Student: The target is the Rhodococcus molecular chaperone GrpE: MSPQMRERIDELIAAADVAADGPERAAATARLADLGVERLAVAPGTRFDPSRHRAVAVTPAAAPAEENLVVAMIRPGWCHEGQILRYVEVRVQVPPAQCPTPGAS

The starting binder is a nanobody, numbered sequentially along its chain: QVQLQESGGGLVQAGGSLRLSCAVSGITFSILLMWWYRQAPGKQRELVAIISSSGSTIYADSAKGRFTISRDNTKNTVYLQMDNLKPEDTAVYYCEALRSDREYWGQGTQVTVSS

A model of the two together, with the target as the first chain:
């Protein structure tokens, strides 16, 4: 990938991140797709996959069966020709012992 | 017909300030995602700042703390306030608009910062 193409991809990813609504986000996503850059996403309830996801936040799981499930996507990921440019950033359920103590108000 | 017209460039001494304007016509401005990028001779283009239709912003590291992007939807204009200018900020500055089907850009305005 040329440095010029990489700069354009980074500009469009920033545009997608700052987008105010669906149409703005779709516009940046479409321009990325024209460059061969695919959006990576994950639905709530999907099992955390360290090959595609990065946990940037945690939530205590209510039961062991819910551990390591994605609660929400924070930011989409991106890939180009099989290479991850950015992992999907997610909030994931973890054992309660792994969560920060609830803060004093 | 969509037009983006940059203005406000010029020659300024290091440490000085300039305000660039990009007037947009021929398209509904209030829904546009807008940004500034720059290109110096012999270098690749570089993002400076992005502003969404709602006013959320992202800045390149080189611009943080010195440059401010803003928009005025009543004047269909996006601005770049550049303070504490340095010789390395010398470049042609372009505005760009993104819409669902394509991008639009202006012809650029020259900024030259002398030491």
């Amino acid at each position: 990938m040329s440095p010029q193409m990489r700069e354009r991809i980074d500009e469009l990813i920033a545009a997608a991140d700052v987008a105010a609504d669906g149409p703005e986000r779709a516009a940046a996503t479409a321009r990325l797709a024209d460059l061969g850059v695919e959006r990576l996403a994950v639905a709530p309830g999907t099992r955390f996959d360290p090959s595609r996801h990065r946990a940037v936040a945690v939530t205590p799981a209510a039961a062991p069966a819910e551990e390591n499930l994605v609660v929400a996507m924070i930011r989409p990921g991106w890939c180009h020709e099989g290479q991850i440019l950015r992992y999907v950033e997610v909030r994931v359920q973890v054992p309660p012992a792994q969560c920060p103590t609830p803060g004093a108000s | 017909q969509v037009q983006l017209q940059e203005s406000g460039g010029g020659l300024v001494q290091a440490g000085g300030s300039l305000r660039l304007s990009c007037a947009v016509s021929g398209i509904t401005f209030s829904i546009l995602l807008m940004w500034w990028y720059r290109q110096a001779p012999g270098k690749q283009r570089e993002l400076v700042a992005i502003i969404s239709s709602s006013g959320s912003t992202i800045y390149a590291d080189s611009a943080k703390g010195r440059f401010t992007i803003s928009r005025d939807n009543t004047k269909n204009t996006v601005y770049l306030q550049m303070d504490n200018l340095k010789p390395e900020d010398t470049a042609v500055y372009y505005c760009e608009a993104l819409r669902s089907d394509r991008e639009y850009w202006g012809q650029g305005t020259q900024v030259t910062v002398s030491s």

Where does it sit?

Tutor: On a mostly helical surface. Target Ala14, Ala15 and Val18 form a nonpolar patch, followed by loop residues Ala19 and Ala20. Nearby are Glu7, Arg8, Glu11, Glu24, Ala27, Ala28 and Arg31. All structures and outcomes here are computed predictions, untested by experiment.

Student: Where does the nanobody mutant p.Ser56Arg + p.Leu98Tyr stand against the starting design?

Tutor: Far behind in predicted binding, with no reliable placement. CDR2 Ser56 only grazes target Val18, whereas CDR3 Leu98 rests against target Ala27, Ala28 and Arg31. Tyrosine may crowd that spot, but either substitution could be responsible.

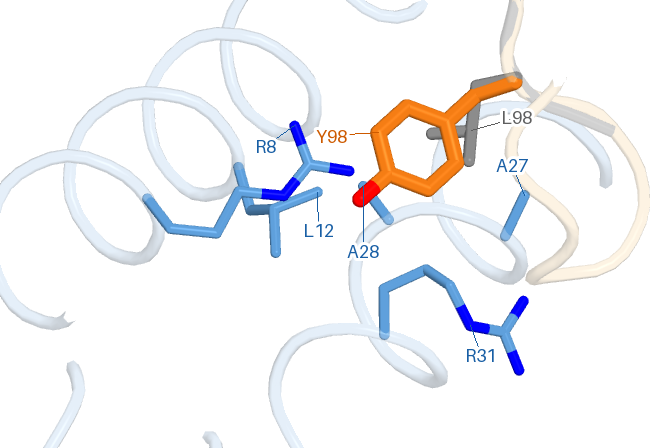
p.Leu98Tyr overlaid on the parent's pose near target Ala27, Ala28 and Arg31, with the old side chain gray, the new orange and target residues blue. These views use one predicted model apiece and draw its polar contacts as dashes; the text follows the consensus of the predictions, so the two can differ.

Student: Is p.Ser54Asp + p.Asp101Thr beneficial?

Tutor: No, it is predicted to be very detrimental, and its position becomes uncertain. CDR2 Ser54 merely brushes target Ala20, and CDR3 Asp101 target Arg31. Such light contacts don't explain the loss.

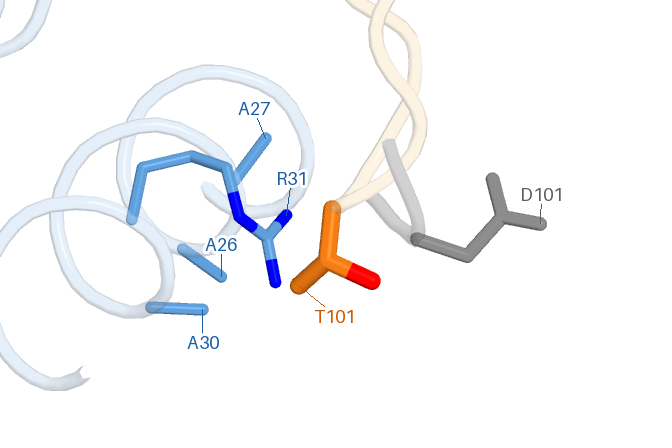
p.Asp101Thr overlaid on the parent's pose near target Ala30 and Arg31.

Student: I'm worried p.Ile58Met + p.Leu98Ala might wreck binding. Should I be?

Tutor: Yes, predicted binding worsens greatly, with no convincing fit. CDR2 Ile58 covers target Ala14 and Val18. Methionine is more flexible, and alanine removes most of Leu98's side chain, so both nonpolar contacts may suffer.

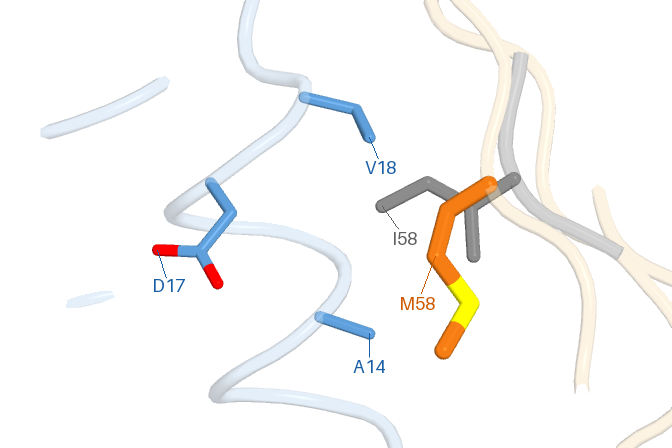
p.Ile58Met beside target Ala14, Asp17 and Val18.

Student: How does p.Leu32Lys + p.Ser56Asn compare?

Tutor: It is predicted to come out ahead, and becomes the parent sequence. In CDR1, Lys32 lies against target Glu24, which leucine hardly reached, bringing a complementary charge. Asn56 hydrogen-bonds to the backbone of target Val18, where serine made only glancing contact. Either could supply the gain.

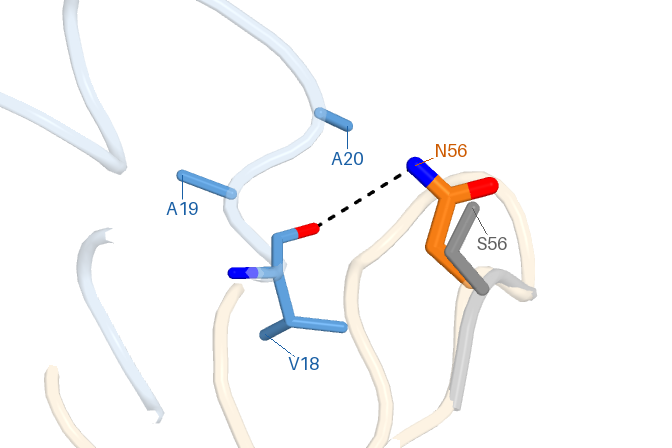
p.Ser56Asn beside target Val18, Ala19 and Ala20.

Student: Does p.Ile50Val + p.Asp101Asn help?

Tutor: No, it is expected to hurt badly. CDR2 Ile50 spans target Ala14, Ala15 and Val18, and the shorter valine loses Ala14. Asn101 stays peripheral, without a negative charge near target Arg31. Framework Leu47 also loses its backbone hydrogen bond to target Glu7.

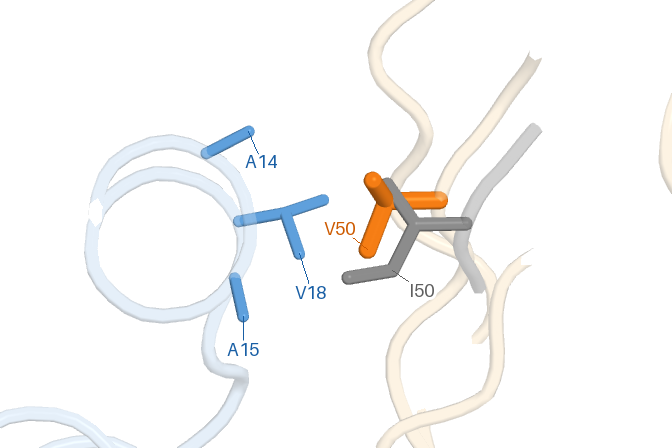
p.Ile50Val beside target Ala14, Ala15 and Val18.

Student: Should I fear for binding with p.Ser54Asn + p.Ile58Leu?

Tutor: No, the prediction improves, and both substitutions join the parent sequence. Asn54 makes fuller contact with target Ala20. Leu58 keeps target Ala14 and Val18 but leaves Asp17. Binder Ser52 trades side contact with Val18 for a hydrogen bond to its backbone, and Asn56 settles against Val18. CDR2 seems to fit better as a whole.

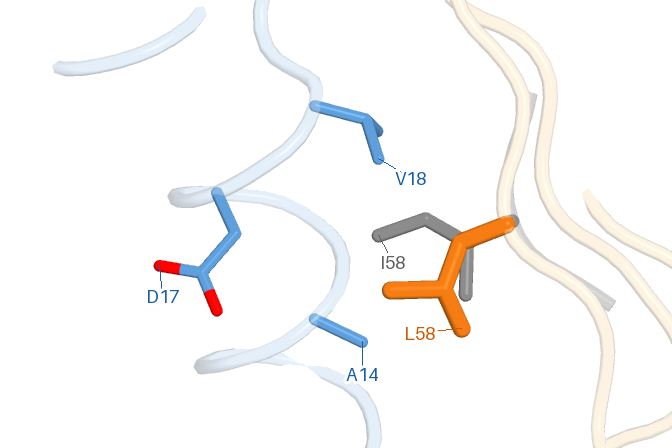
p.Ile58Leu beside target Ala14, Asp17 and Val18.

Student: Where does p.Lys32Trp + p.Ser52Arg stand?

Tutor: Far behind the parent sequence in the predictions, and without a settled position. Lys32 now only skims target Glu24, but Ser52 nestles against target Ala19 and Ala20 while bonding to Val18. Arginine may not fit there, and tryptophan adds further bulk.

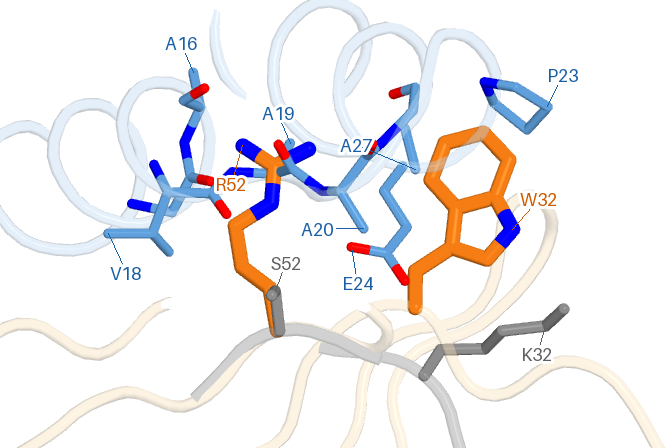
p.Ser52Arg and p.Lys32Trp overlaid on the parent's pose near target Val18, Ala19, Ala20 and Glu24.

Student: Can p.Ser52Leu + p.Glu103Asp be regarded as beneficial?

Tutor: No, it is modelled as highly detrimental, with no dependable arrangement. Leucine lacks Ser52's hydrogen-bonding hydroxyl. CDR3 Glu103 forms a salt bridge with target Arg8, which the shorter aspartate may struggle to reach.

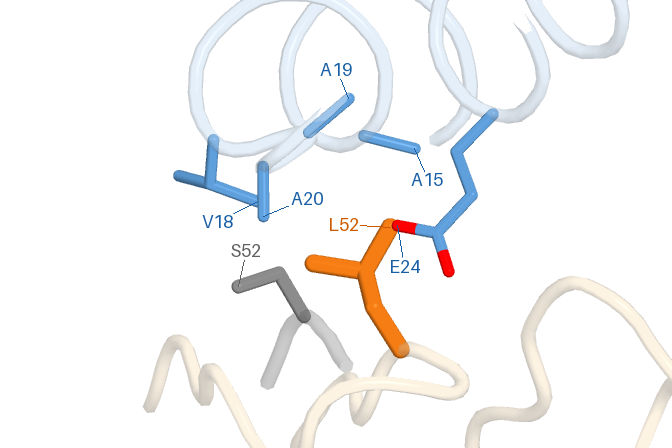
p.Ser52Leu beside target Val18, Ala19 and Ala20.

Student: Might p.Leu33Phe + p.Asp101Pro ruin things?

Tutor: Yes, predicted binding falls sharply and the placement is unclear. CDR1 Leu33 sits against target Ala15 and Glu24, perhaps too snugly for a ring. In this parent, Asp101's backbone hydrogen-bonds to target Arg31, and proline could distort that loop.

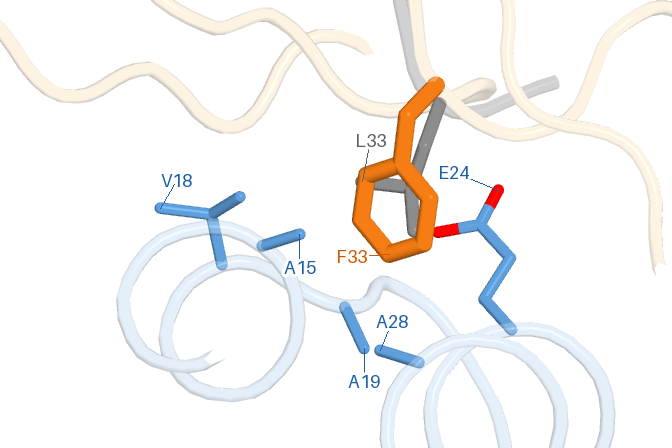
p.Leu33Phe beside target Ala15 and Glu24.

Student: How does p.Asn54Ser + p.Asp101Ile rank?

Tutor: Far lower in predicted binding, with no trustworthy fit. It replaces Asn54, which touches target Ala20, and puts a nonpolar residue near target Arg31. Earlier parents dock with Ser54, so I suspect Ile101, though it isn't tested alone.

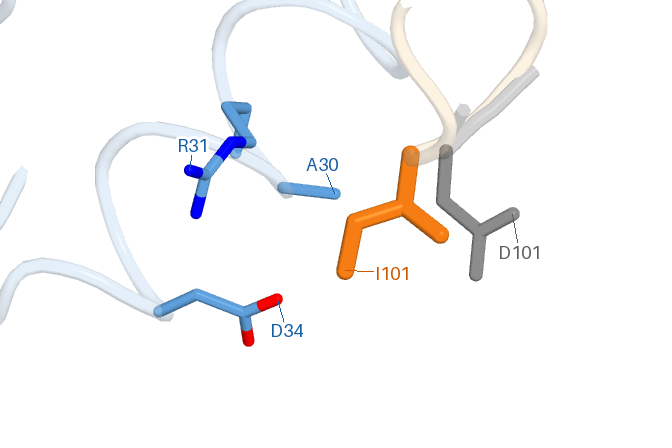
p.Asp101Ile beside target Ala30, Arg31 and Asp34.

Student: Is p.Leu33Ile + p.Ser100Ala an advantage?

Tutor: No, it is predicted to be inconsequential, so the parent sequence stays. Ile33 keeps target Ala15 and Glu24 and adds Ala19, while binder Ser52 regains side contact with Val18. CDR3 Ala100, like serine, just brushes target Ala27. Similar size and character probably explain the tolerance.

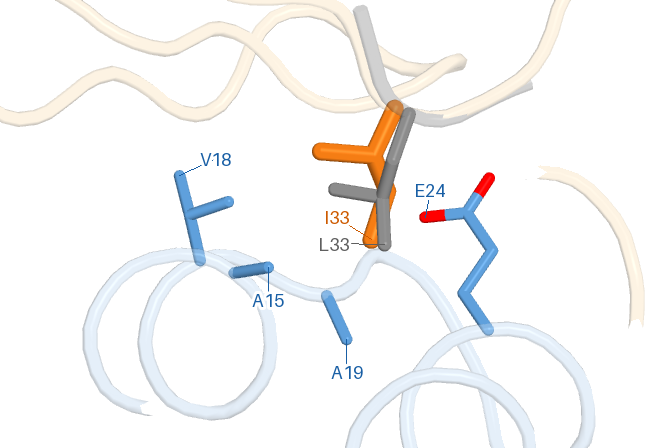
p.Leu33Ile beside target Ala15, Ala19 and Glu24.

Student: Should p.Ser100Asp + p.Arg102Lys worry me?

Tutor: No, it seems to leave predicted binding alone, and isn't carried forward. Asp100 still only grazes target Ala27. CDR3 Lys102 loses arginine's faint touch on target Arg31, while Lys32 moves closer to target Glu24. Both substituted positions appear marginal to the interface.

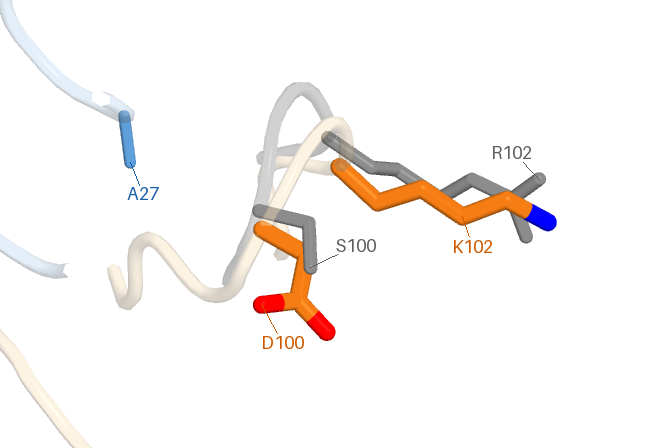
p.Ser100Asp and p.Arg102Lys with target Ala27.

Student: Where does p.Leu33Gly + p.Ile50Pro fall?

Tutor: Far behind, by prediction, and it cannot be placed reliably. Leu33 and Ile50 both cover target Ala15. Glycine removes one side chain and proline constrains the backbone at the other, probably dismantling the nonpolar center.

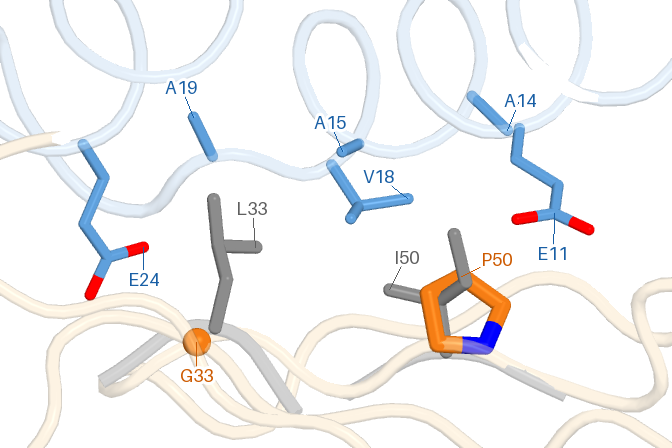
p.Ile50Pro and p.Leu33Gly overlaid on the parent's pose near target Ala14, Ala15, Val18 and Glu24.

Student: Does p.Leu58Gly + p.Leu98Phe benefit binding?

Tutor: No, the computed effect is severely detrimental, leaving the position unresolved. Glycine has nothing to lay against target Ala14 and Val18. Alanine, tyrosine and now phenylalanine at 98 all accompany large losses, suggesting that leucine's shape suits target Ala27 and Ala28, although each has a partner substitution.

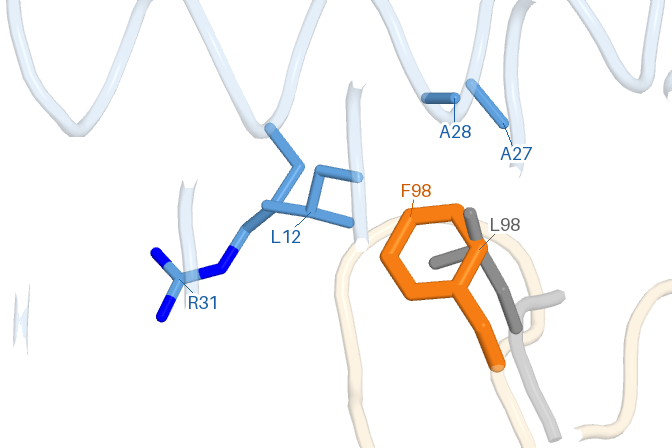
p.Leu98Phe beside target Leu12, Ala27, Ala28 and Arg31.

Student: I'm uneasy about p.Ile50Tyr + p.Asn56Leu. Should I be?

Tutor: Yes, binding is expected to worsen greatly, with no clear docking. Tyrosine may be too large for Ile50's place over target Ala14, Ala15 and Val18, and leucine cannot reproduce Asn56's side-chain hydrogen bonding.

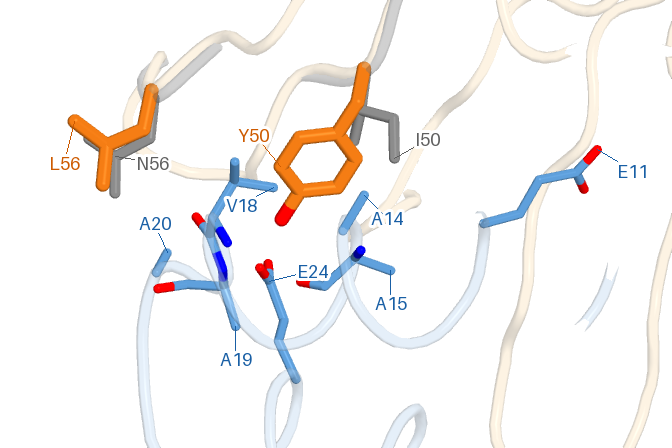
p.Ile50Tyr and p.Asn56Leu overlaid on the parent's pose near target Ala14, Ala15, Val18 and Ala19.

Student: How does p.Leu58Tyr + p.Asp101Thr measure up?

Tutor: It is predicted to trail far behind, its placement uncertain. A ring may fit target Ala14 and Val18 poorly. However, Thr101, at the position bonding to target Arg31, also appears in an earlier large loss, so tyrosine needn't be the cause.

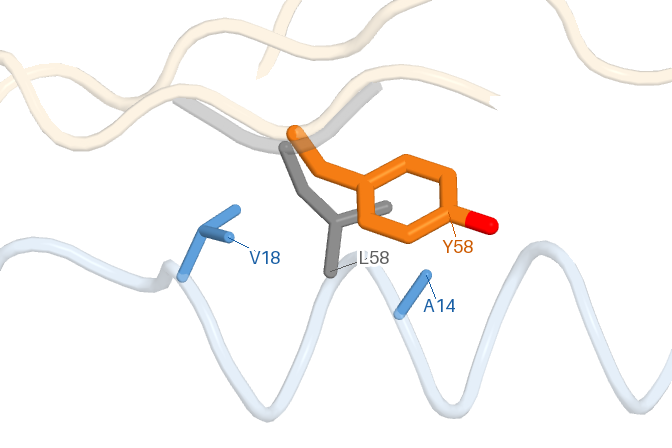
p.Leu58Tyr overlaid on the parent's pose near target Ala14 and Val18.

Student: Is p.Lys32Asn + p.Asn56Trp favorable?

Tutor: No, it is strongly unfavorable in the model. Asn32 still skims target Glu24. Trp56 lies against target Ala19 and Ala20 but loses the bond to Val18. Further away, binder Trp35 and Leu47 lose hydrogen bonds to target Glu11 and Glu7, and Gln44 leaves target Pro3, suggesting the whole nanobody shifts.

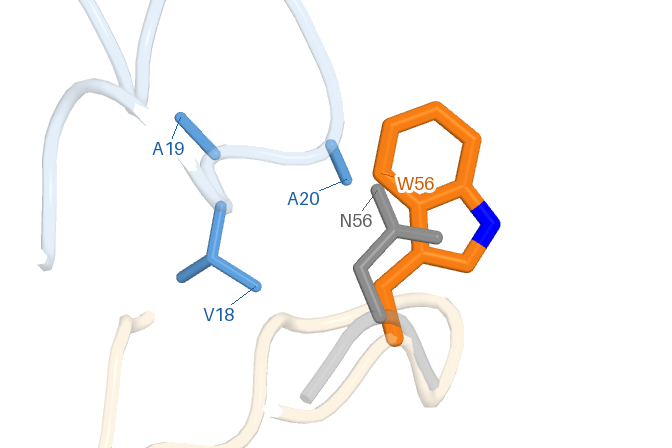
p.Asn56Trp beside target Val18, Ala19 and Ala20.

Student: Could p.Lys32Glu + p.Ser52Val damage binding?

Tutor: Yes, heavily, according to the prediction. Glu32 meets target Pro23 and the like-charged Glu24. Val52 touches target Val18, Ala19 and Glu24 but forfeits serine's hydrogen bond. Binder Ser100 gains a backbone bond to target Arg31, yet Trp35 and Leu47 lose their hold on target Glu11 and Glu7. New contacts evidently needn't compensate for lost ones.

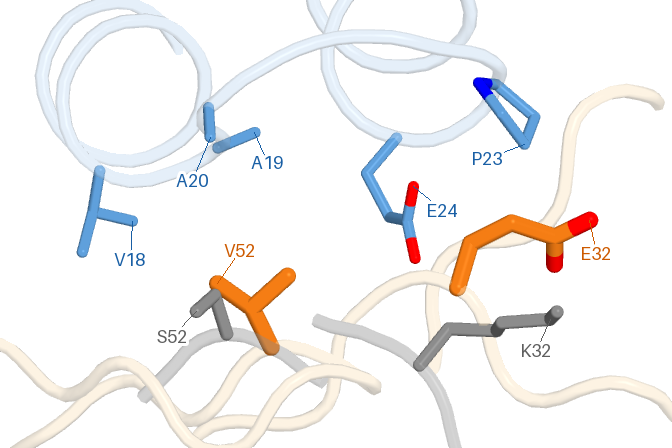
p.Ser52Val and p.Lys32Glu beside target Val18, Ala19, Pro23 and Glu24.

Student: Where does p.Trp35Tyr + p.Ile50Trp stand?

Tutor: Far behind in predicted binding, with no credible placement. CDR1 Trp35 hydrogen-bonds to target Glu11, and tyrosine would present its donor differently. Tryptophan at 50 may crowd the nonpolar patch.

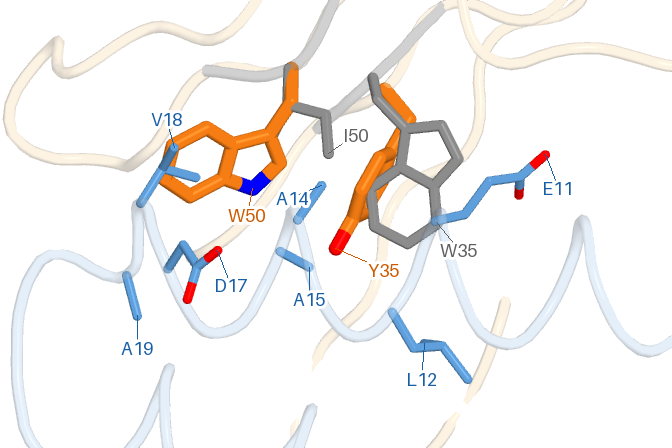
p.Ile50Trp and p.Trp35Tyr overlaid on the parent's pose near target Glu11, Ala14, Ala15 and Val18.

Student: Which design is best overall?

Tutor: The one carrying p.Leu32Lys + p.Ser54Asn + p.Ser56Asn + p.Ile58Leu: QVQLQESGGGLVQAGGSLRLSCAVSGITFSIKLMWWYRQAPGKQRELVAIISSNGNTLYADSAKGRFTISRDNTKNTVYLQMDNLKPEDTAVYYCEALRSDREYWGQGTQVTVSS

It is predicted to bind better than the start, with moderate confidence in its interface.

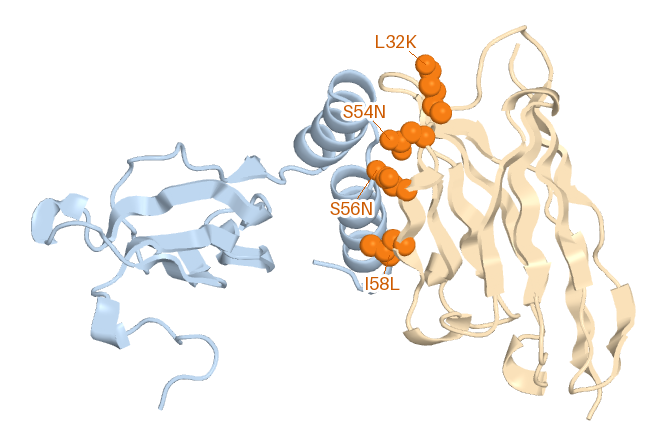
The final complex, with the target pale blue, the binder pale orange and side chains differing from the start as orange spheres.

Student: What does this target want from a binder?

Tutor: The predictions favor medium-sized aliphatic side chains over its alanine-rich helices: leucine or isoleucine at binder positions 33 and 58, isoleucine at 50 and leucine at 98. Along the target's Val18 to Ala20 stretch they favor compact polar residues, namely Ser52, Asn54 and Asn56, with 52 and 56 bonding to its backbone. Target Glu24 takes hydrogen bonds from binder Ser53 and has Lys32 nearby.

The favored design also keeps binder Trp35 and Arg45 on target Glu11, Leu47 on Glu7, Gln44 on Pro3 and Gln4, and binder Glu96 and Glu103 on target Arg8. Binder positions 100 and 102 tolerate the changes tried, whereas every mutant replacing Asp101 fares much worse.

The predictions argue against rings, glycine or proline at the aliphatic positions, shortening 50 or 98, and bulky or nonpolar residues at 52 and 56. Because substitutions always come in pairs, each single-position preference remains an inference.